Side-chain changes in a minibinder modelled against an Actinomycetes methyltransferase

The target is a methyltransferase from Actinomycetes.

Target sequence: MVPDDSHVTSNSHGAGDASRPWEQLASDYEQARSREDSLDRLVEWPAQRELLGDVNGLSVLDAGCGNGAKVAELVRDGAAASVGVDISGNFVDAPPPGTQLIQGDLSDLAAVPGLGGRRFDRIMFLQSFGYAKDPVAALRTARMMLADNGFIVLTRTQPIRYAIERAEQNGTSLGEEYFSTDSFSYRHNGWNDQVTLTKRPYTMSDLLNVFSAAGLWIEAAVEPQLSEDARRRYPHKQAVLNKYLGILLFKLRPLPG

Starting binder sequence: MIEFFEEEMDEAFREFMQVLKRLKELEKSGNGDPKEIEELEEKLMKLYELIRKMLEEQGFYEN

Co-folded model of the target and the binder:
């Protein structure tokens, strides 16, 4: 009486079968992230939307778009074209006309099918930039894909946050951890195992020098906070941000020439 | 308690997707190092369990 026979050779047939738990996890994650009380919806997206400005009639690219929900949202806000690229390929159903969602690697946007020769008024890297294999090359490619007067909105986790977390874990000083090149690992409370992440710790100067090396200048930088209303409604979330800080947003433009 | 996981879960999920992408590349090539594949599969399962546990602690599966 076992409808799913685990004896079936799961490794040799049906690639879709082998990936089904991963697809369900990705869907569950995106649903959790879309909740109205998520920090993404309370802090990150509102600040990113403000930097993007009016998108009516514009062409937008989201490099590392996840399921593409924000890409679709930008079309509803009036973008003439909104394109998302993500390695997962697990995209929202039935996005509105003007939306294009492409499975691809943000490390080589020029090689993503359908992006060659295109120009965008806005290019976004929303918490995705840390996974670019060559950050300078990725930003140079994005710069070359900007339309006239276009700009990049880029978001990364505050680098000091990593130092705060590591210093707590290791019982060490903030400065020692901030300048460390060691890999970062998560250890979940109540879990004996830990998982080492491949992302590298970085300093503020590491981040800023990538922009300069890519031929970009910073028109604006923002460290967003919860709104007054959200602080009142969610004081526990404000306490987390007070302890660990949040994210950095940058509006980046090509240097002349 | 549960609110502490939002950024941790995002980072874990991004790592999960990178590992999954690497495994698919190695499978497609047919020339992947078996030791590397085994290590990546183990890491993928740990990330899966971690992210699922974080979702459980947020009440996602209870509601």
């Amino acid at each position: 009486m076992v409808p799913d026979d685990s004896h079936v050779t799961s490794n040799s047939h049906g690639a879709g079968d082998a990936s089904r738990p991963w697809e369900q996890l990705a869907s569950d994650y995106e649903q959790a992230r879309s909740r109205e009380d998520s920090l993404d919806r309370l802090v990150e997206w509102p600040a990113q939307r403000e930097l993007l400005g009016d998108v009516n009639g514009l062409s937008v690219l989201d490099a590392g778009c996840g399921n593409g929900a924000k890409v679709a949202e930008l079309v509803r806000d009036g973008a003439a074209a909104s394109v998302g690229v993500d390695i997962s390929g697990n995209f929202v159903d039935a996005p509105p006309p003007g939306t294009q969602l492409i499975q691809g690697d943000l490390s080589d946007l020029a090689a993503v099918p359908g992006l060659g020769g295109r120009r965008f008024d806005r290019i976004m890297f929303l918490q995705s930039f840390g996974y670019a294999k060559d950050p300078v090359a990725a930003l140079r490619t994005a710069r070359m894909m900007l339309a006239d007067n276009g700009f990049i909105v880029l978001t990364r986790t505050q680098p000091i946050r990593y130092a705060i977390e590591r210093a707590e874990q290791n019982g060490t000083s903030l400065g020692e951890e901030y300048f460390s090149t060691d890999s970062f690992s998560y250890r979940h409370n109540g879990w004996n195992d830990q998982v080492t992440l491949t992302k590298r710790p970085y300093t503020m100067s590491d981040l800023l020098n990538v922009f300069s090396a890519a031929g970009l200048w910073i028109e604006a930088a923002v460290e967003p906070q919860l709104s007054e209303d959200a602080r009142r409604r969610y004081p526990h979330k404000q306490a987390v941000l007070n302890k660990y800080l949040g994210i950095l947003l940058f509006k980046l433009r090509p240097l002349p020439g | 308690m549960i609110e502490f996981f939002e950024e941790e879960m995002d980072e874990a999920f991004r790592e999960f997707m990178q590992v999954l992408k690497r495994l698919k590349e190695l499978e497609k090539s047919g020339n992947g190092d078996p030791k590397e594949i085994e290590e990546l599969e183990e890491k993928l399962m740990k990330l899966y369990e971690l992210i699922r546990k974080m979702l459980e602690e947020q009440g996602f599966y209870e509601n």

All structures and effects on binding described here are computed, and none has been measured.

The change F5->N, in the binder's N-terminal loop, is predicted to be tolerated. F5 has no steady contact with the target, whereas asparagine forms a hydrogen bond to target R161. The new bond brings no evident benefit, and the starting sequence remains the working design.

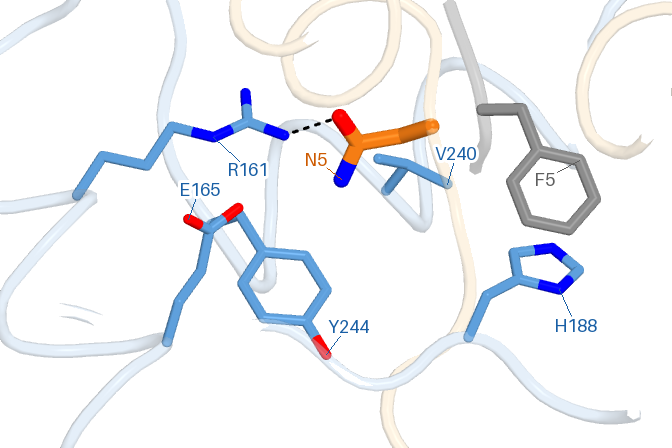
F5->N near target R161, V240 and Y244, with the old side chain gray, the new one orange and target residues blue. Only one of the repeated predictions is pictured each time, with dashes for its possible hydrogen bonds; the discussion ignores those that don't recur across predictions.

The mutant E8->A/E11->D, in the binder's first helix, outperforms in silico and becomes the working design. Alanine keeps the packing of E8 on target Y186 while removing a negative charge near target E165. The shorter aspartate retains the salt bridge to target K199 and is also clear of E165, though it trades hydrogen bonds to target Y162 and Y186 for a backbone bond to Y131. Binder F5 now settles on target L39, R161 and L241. Reduced repulsion is a plausible cause of the gain, but neither change is tested alone.

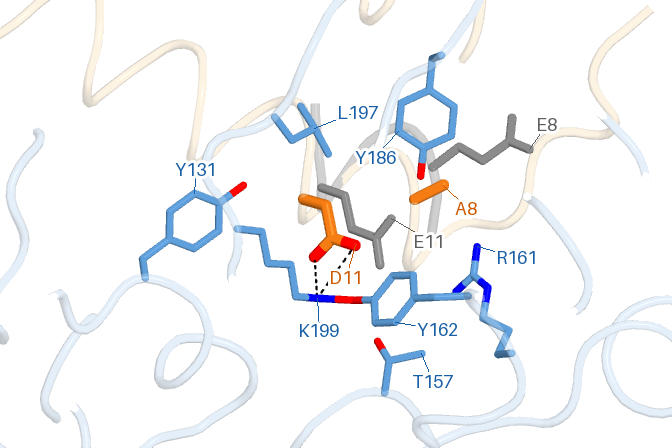
E8->A/E11->D with target Y131, R161, Y162, Y186 and K199.

In the second helix, I51->V is predicted to be harmless. Both side chains pack on target L25, so the smaller one appears sufficient. Binder F5 loses its new contacts without apparent cost. The working design keeps I51.

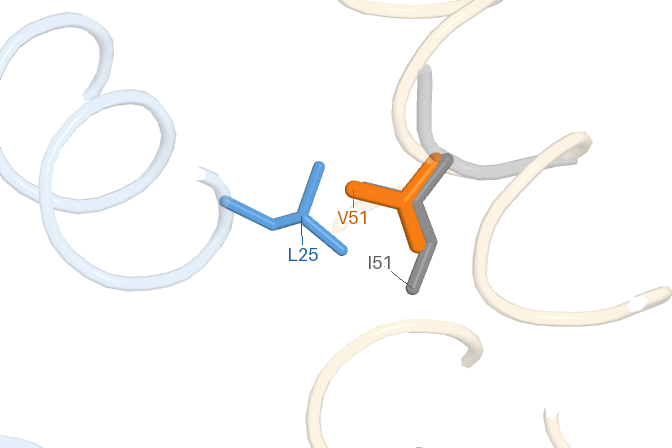
I51->V beside target L25.

K43->F is predicted to destabilize the complex and is not adopted. The lysine, in the second helix, donates a hydrogen bond to the backbone of target T196. Phenylalanine only grazes target V195 and T196, and the binder shifts position. This exposed strand probably suits a flexible donor better than a nonpolar ring.

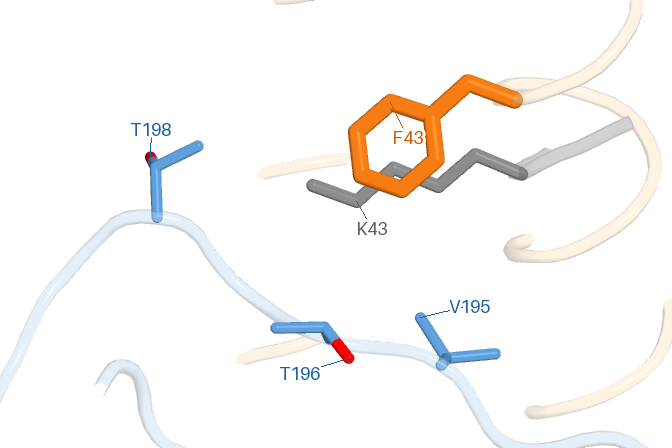
K43->F with target V195, T196 and T198.

The change E6->Q is predicted to impair binding, so E6 stays. At the start of the first helix, the glutamate packs on target S38 and L39, bonds to the L39 backbone and forms a salt bridge with target K237. Glutamine is similar in size but makes only glancing contact, which suggests that the negative charge holds this side chain in place.

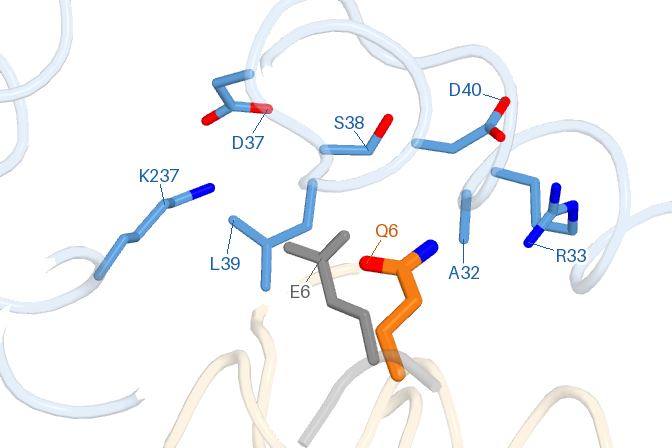
E6->Q with target R33, S38, L39 and K237.

M9->Q/D11->N underperforms by a wide margin in silico and is discarded. In the first helix, the more polar glutamine gives up most of the packing of M9 on target Y29, while the neutral asparagine loses the salt bridge to target K199 and rests on target Y131. The binder moves, and its E6 loses its bonds to target L39 and K237. Either change, or both, could be responsible.

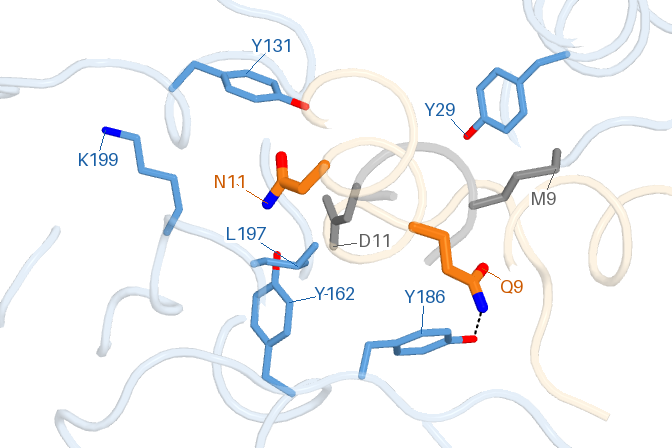
M9->Q/D11->N with target Y29, Y131, Y186 and K199.

Shortening a second-helix side chain with L50->A is predicted to be harmful. Leucine packs on target H188, whereas alanine leaves that residue and scarcely reaches target V195. The lost nonpolar contact likely explains the cost, and L50 is retained.

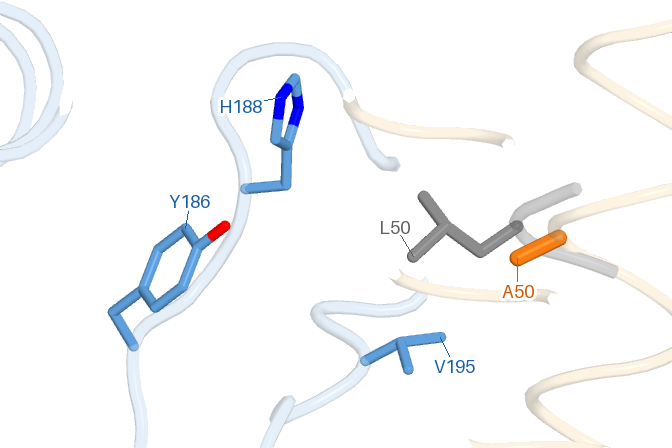
L50->A with target Y186, H188 and V195.

K21->Y, late in the first helix, is predicted to be advantageous and is carried into the working design. Both residues pack on target I87, and an aromatic ring may cover that nonpolar side chain better than lysine does. The local contacts do not settle the matter, because the differences lie elsewhere: binder D11 gains a salt bridge to target R161 and packing on Y186, while binder E7 moves from target T157 to G246.

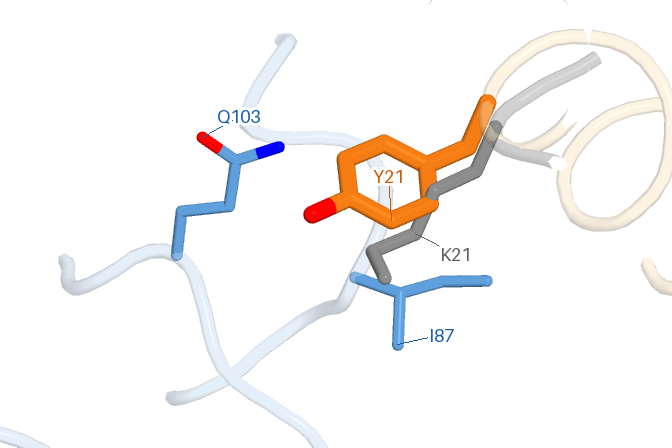
K21->Y with target I87 and Q103.

The mutant R14->M/K53->E performs about as well as the working design in silico and does not replace it. In the first helix, methionine loses the hydrogen bonds of R14 to the backbone of target L126 and Q127 but preserves packing on Q127, S128 and Y131. In the second helix, K53 has no steady partner, and glutamate only brushes target H188.

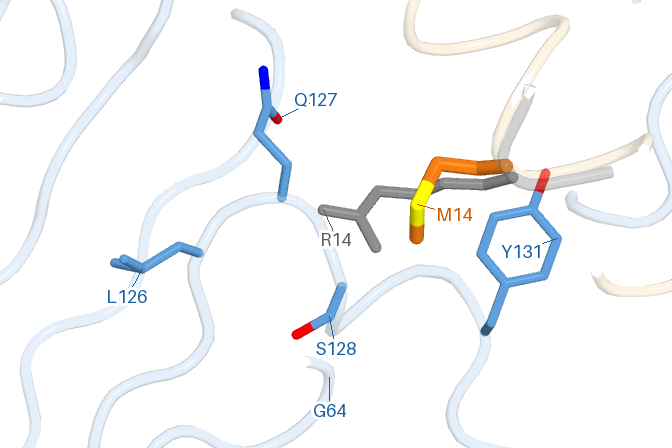
R14->M, from the double mutant, with target L126, Q127, S128 and Y131.

E7->W is predicted to be tolerated. This first-helix glutamate forms a salt bridge with target R161 and bonds to the backbone of target I247, but lies near the like charge of target E44. Tryptophan instead donates a hydrogen bond to E44 and packs on target L39, V43, L241, G246 and I247. The nonpolar packing may simply offset the lost polar bonds. E7 is kept.

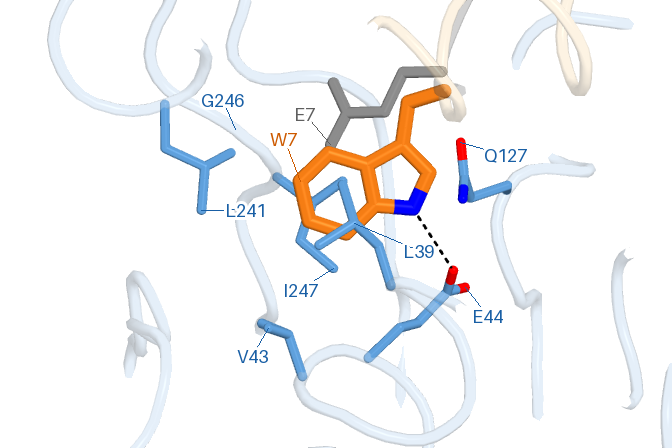
E7->W with target L39, V43, E44, L241, G246 and I247.

On its own, R14->M leaves predicted binding essentially unchanged and is not taken up. Methionine again lies along target Q127, S128 and Y131 without the backbone hydrogen bonds, suggesting that a long side chain can serve here without a charge.

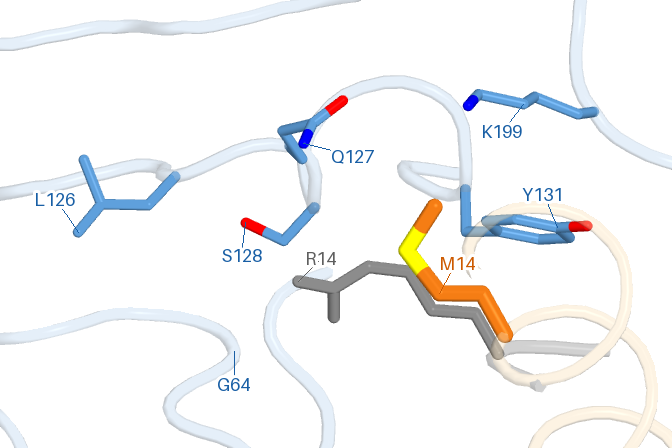
R14->M alone, with target L126, Q127, S128 and Y131.

The single change K53->E is predicted to be harmless. The glutamate now packs on target H188 and forms a hydrogen bond with it, while binder D10 and K46 lose packing on target R33 and D193, respectively. With no net gain, the working design keeps K53.

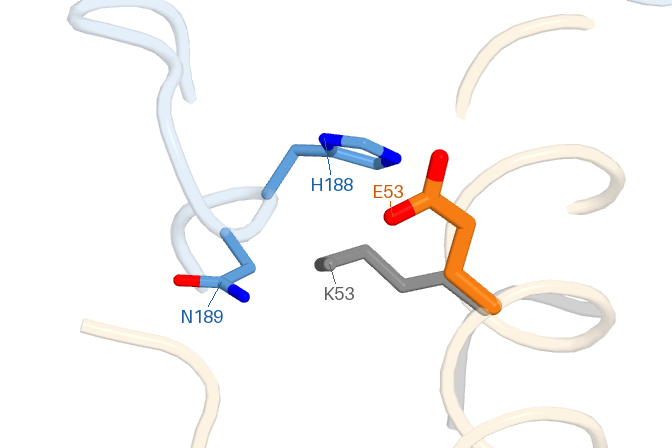
K53->E with target H188 and N189.

E3->H is predicted to neither stabilize nor destabilize the complex. E3, in the N-terminal loop, packs on target Y244, whereas histidine finds no steady partner. That contact appears dispensable, though E3 remains.

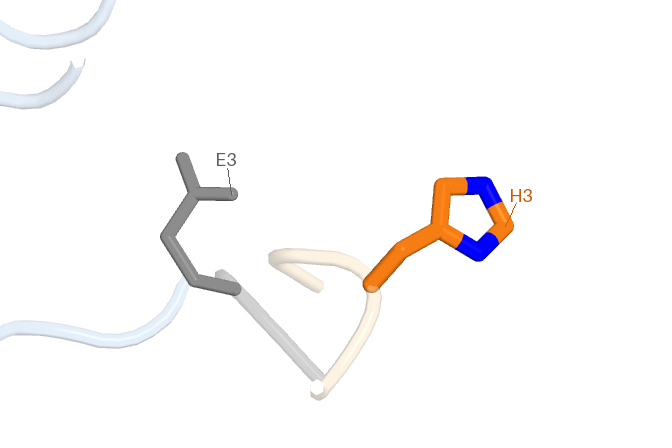
E3->H, with the old binder laid onto the new pose and no target residue close enough to draw.

The first-helix mutant E6->S/A8->W is predicted to be damaging and is set aside. Serine loses the contacts of E6 with target S38, L39 and K237. Tryptophan spreads over target Y162, R166, F184, Y186 and L197, but the binder shifts and its D10 no longer packs on target Y29 and R33. Loss of the glutamate fits the result for E6->Q, although the bulky ring may also contribute.

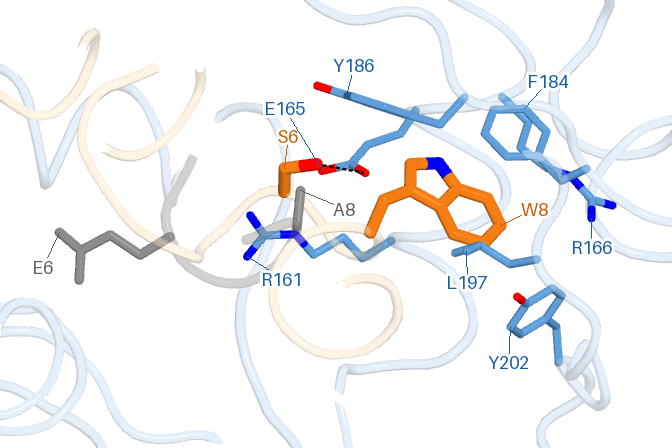
E6->S/A8->W with target R161, R166, F184, Y186 and L197.

For F5->W, the prediction is that the change is tolerated. F5 by now packs on target R161, V240 and Y244, and tryptophan holds none of these contacts. Neighboring binder F4 moves onto target L39 and R161, so the loop seems able to compensate. The working design is unaltered.

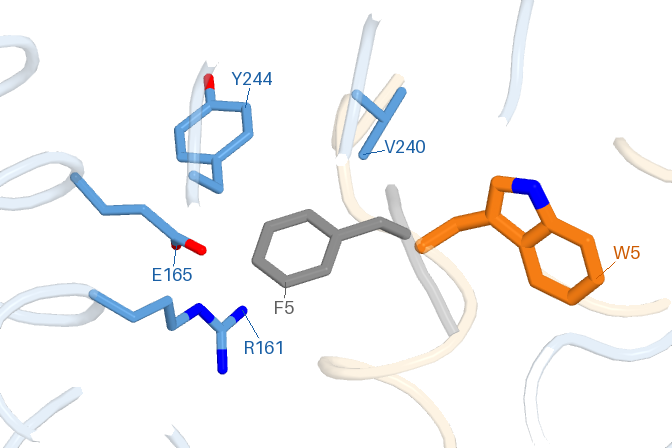
F5->W with target R161, E165, V240 and Y244.

F13->Y/F16->Y underperforms in silico, and both first-helix phenylalanines stay. Position 13 still packs on target A26 and Y29, and position 16 on target W22 and L25, so these contacts do not explain the decline. Burying a hydroxyl group against this largely nonpolar helix may be costly, but the effect cannot be assigned to either position.

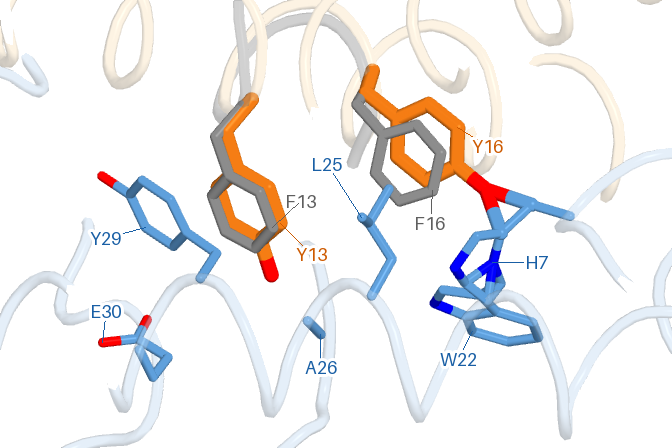
F13->Y/F16->Y with target W22, L25, A26 and Y29.

F4->Y/M17->K is predicted to be harmless and is not carried forward. Neither ring at loop position 4 contacts the target steadily. In the first helix, lysine keeps the packing of M17 on target S88 and adds a salt bridge to target D86, with no evident advantage for the pair.

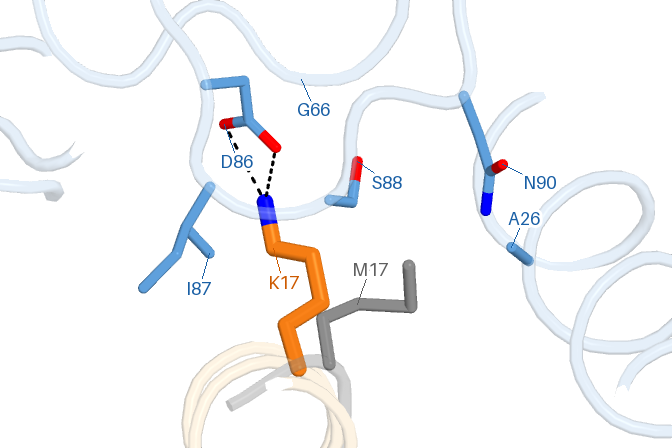
M17->K, from the double mutant, with target D86, I87 and S88.

The best design overall carries E8->A/E11->D/K21->Y. It far outperforms the starting binder in silico, and its interface is predicted with confidence.

Final binder sequence: MIEFFEEAMDDAFREFMQVLYRLKELEKSGNGDPKEIEELEEKLMKLYELIRKMLEEQGFYEN

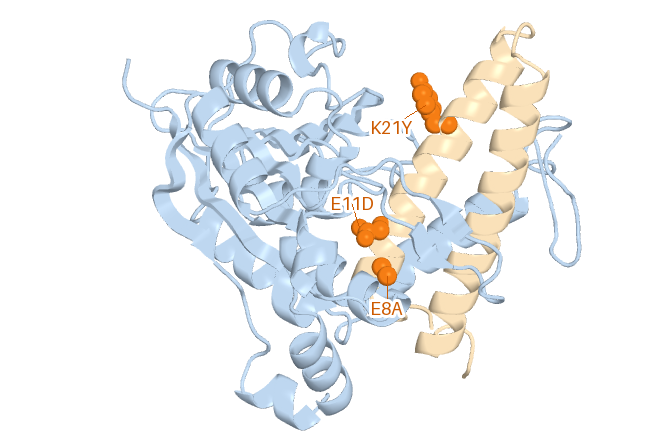
The final complex, with the target pale blue, the binder pale orange and side chains that differ from the start as orange spheres.

The predictions favor a binder that combines nonpolar packing with a few well-placed charges. Binder M9, F13, F16, L20, Y48 and I51 cover the target helix bearing W22, L25, A26 and Y29, although not all are tested. Leucine is preferred to alanine at position 50, against target H188, and tyrosine to lysine at position 21, against target I87. The favored polar anchors are glutamate at position 6, for target K237 and the L39 backbone, and lysine at position 43, for the target T196 backbone. Alanine at position 8 together with aspartate at 11 suits the patch where target R161, Y186 and K199 lie near the acidic E165.

The models argue against removing the charge at binder position 6, placing phenylalanine at 43 or truncating 50. They also disfavor the paired changes M9->Q/D11->N, most strongly, and F13->Y/F16->Y. Binder positions 3, 4, 5, 7, 14, 17, 51 and 53 accept the substitutions tried, and an added hydrogen bond or salt bridge at these sites is not enough to improve predicted binding.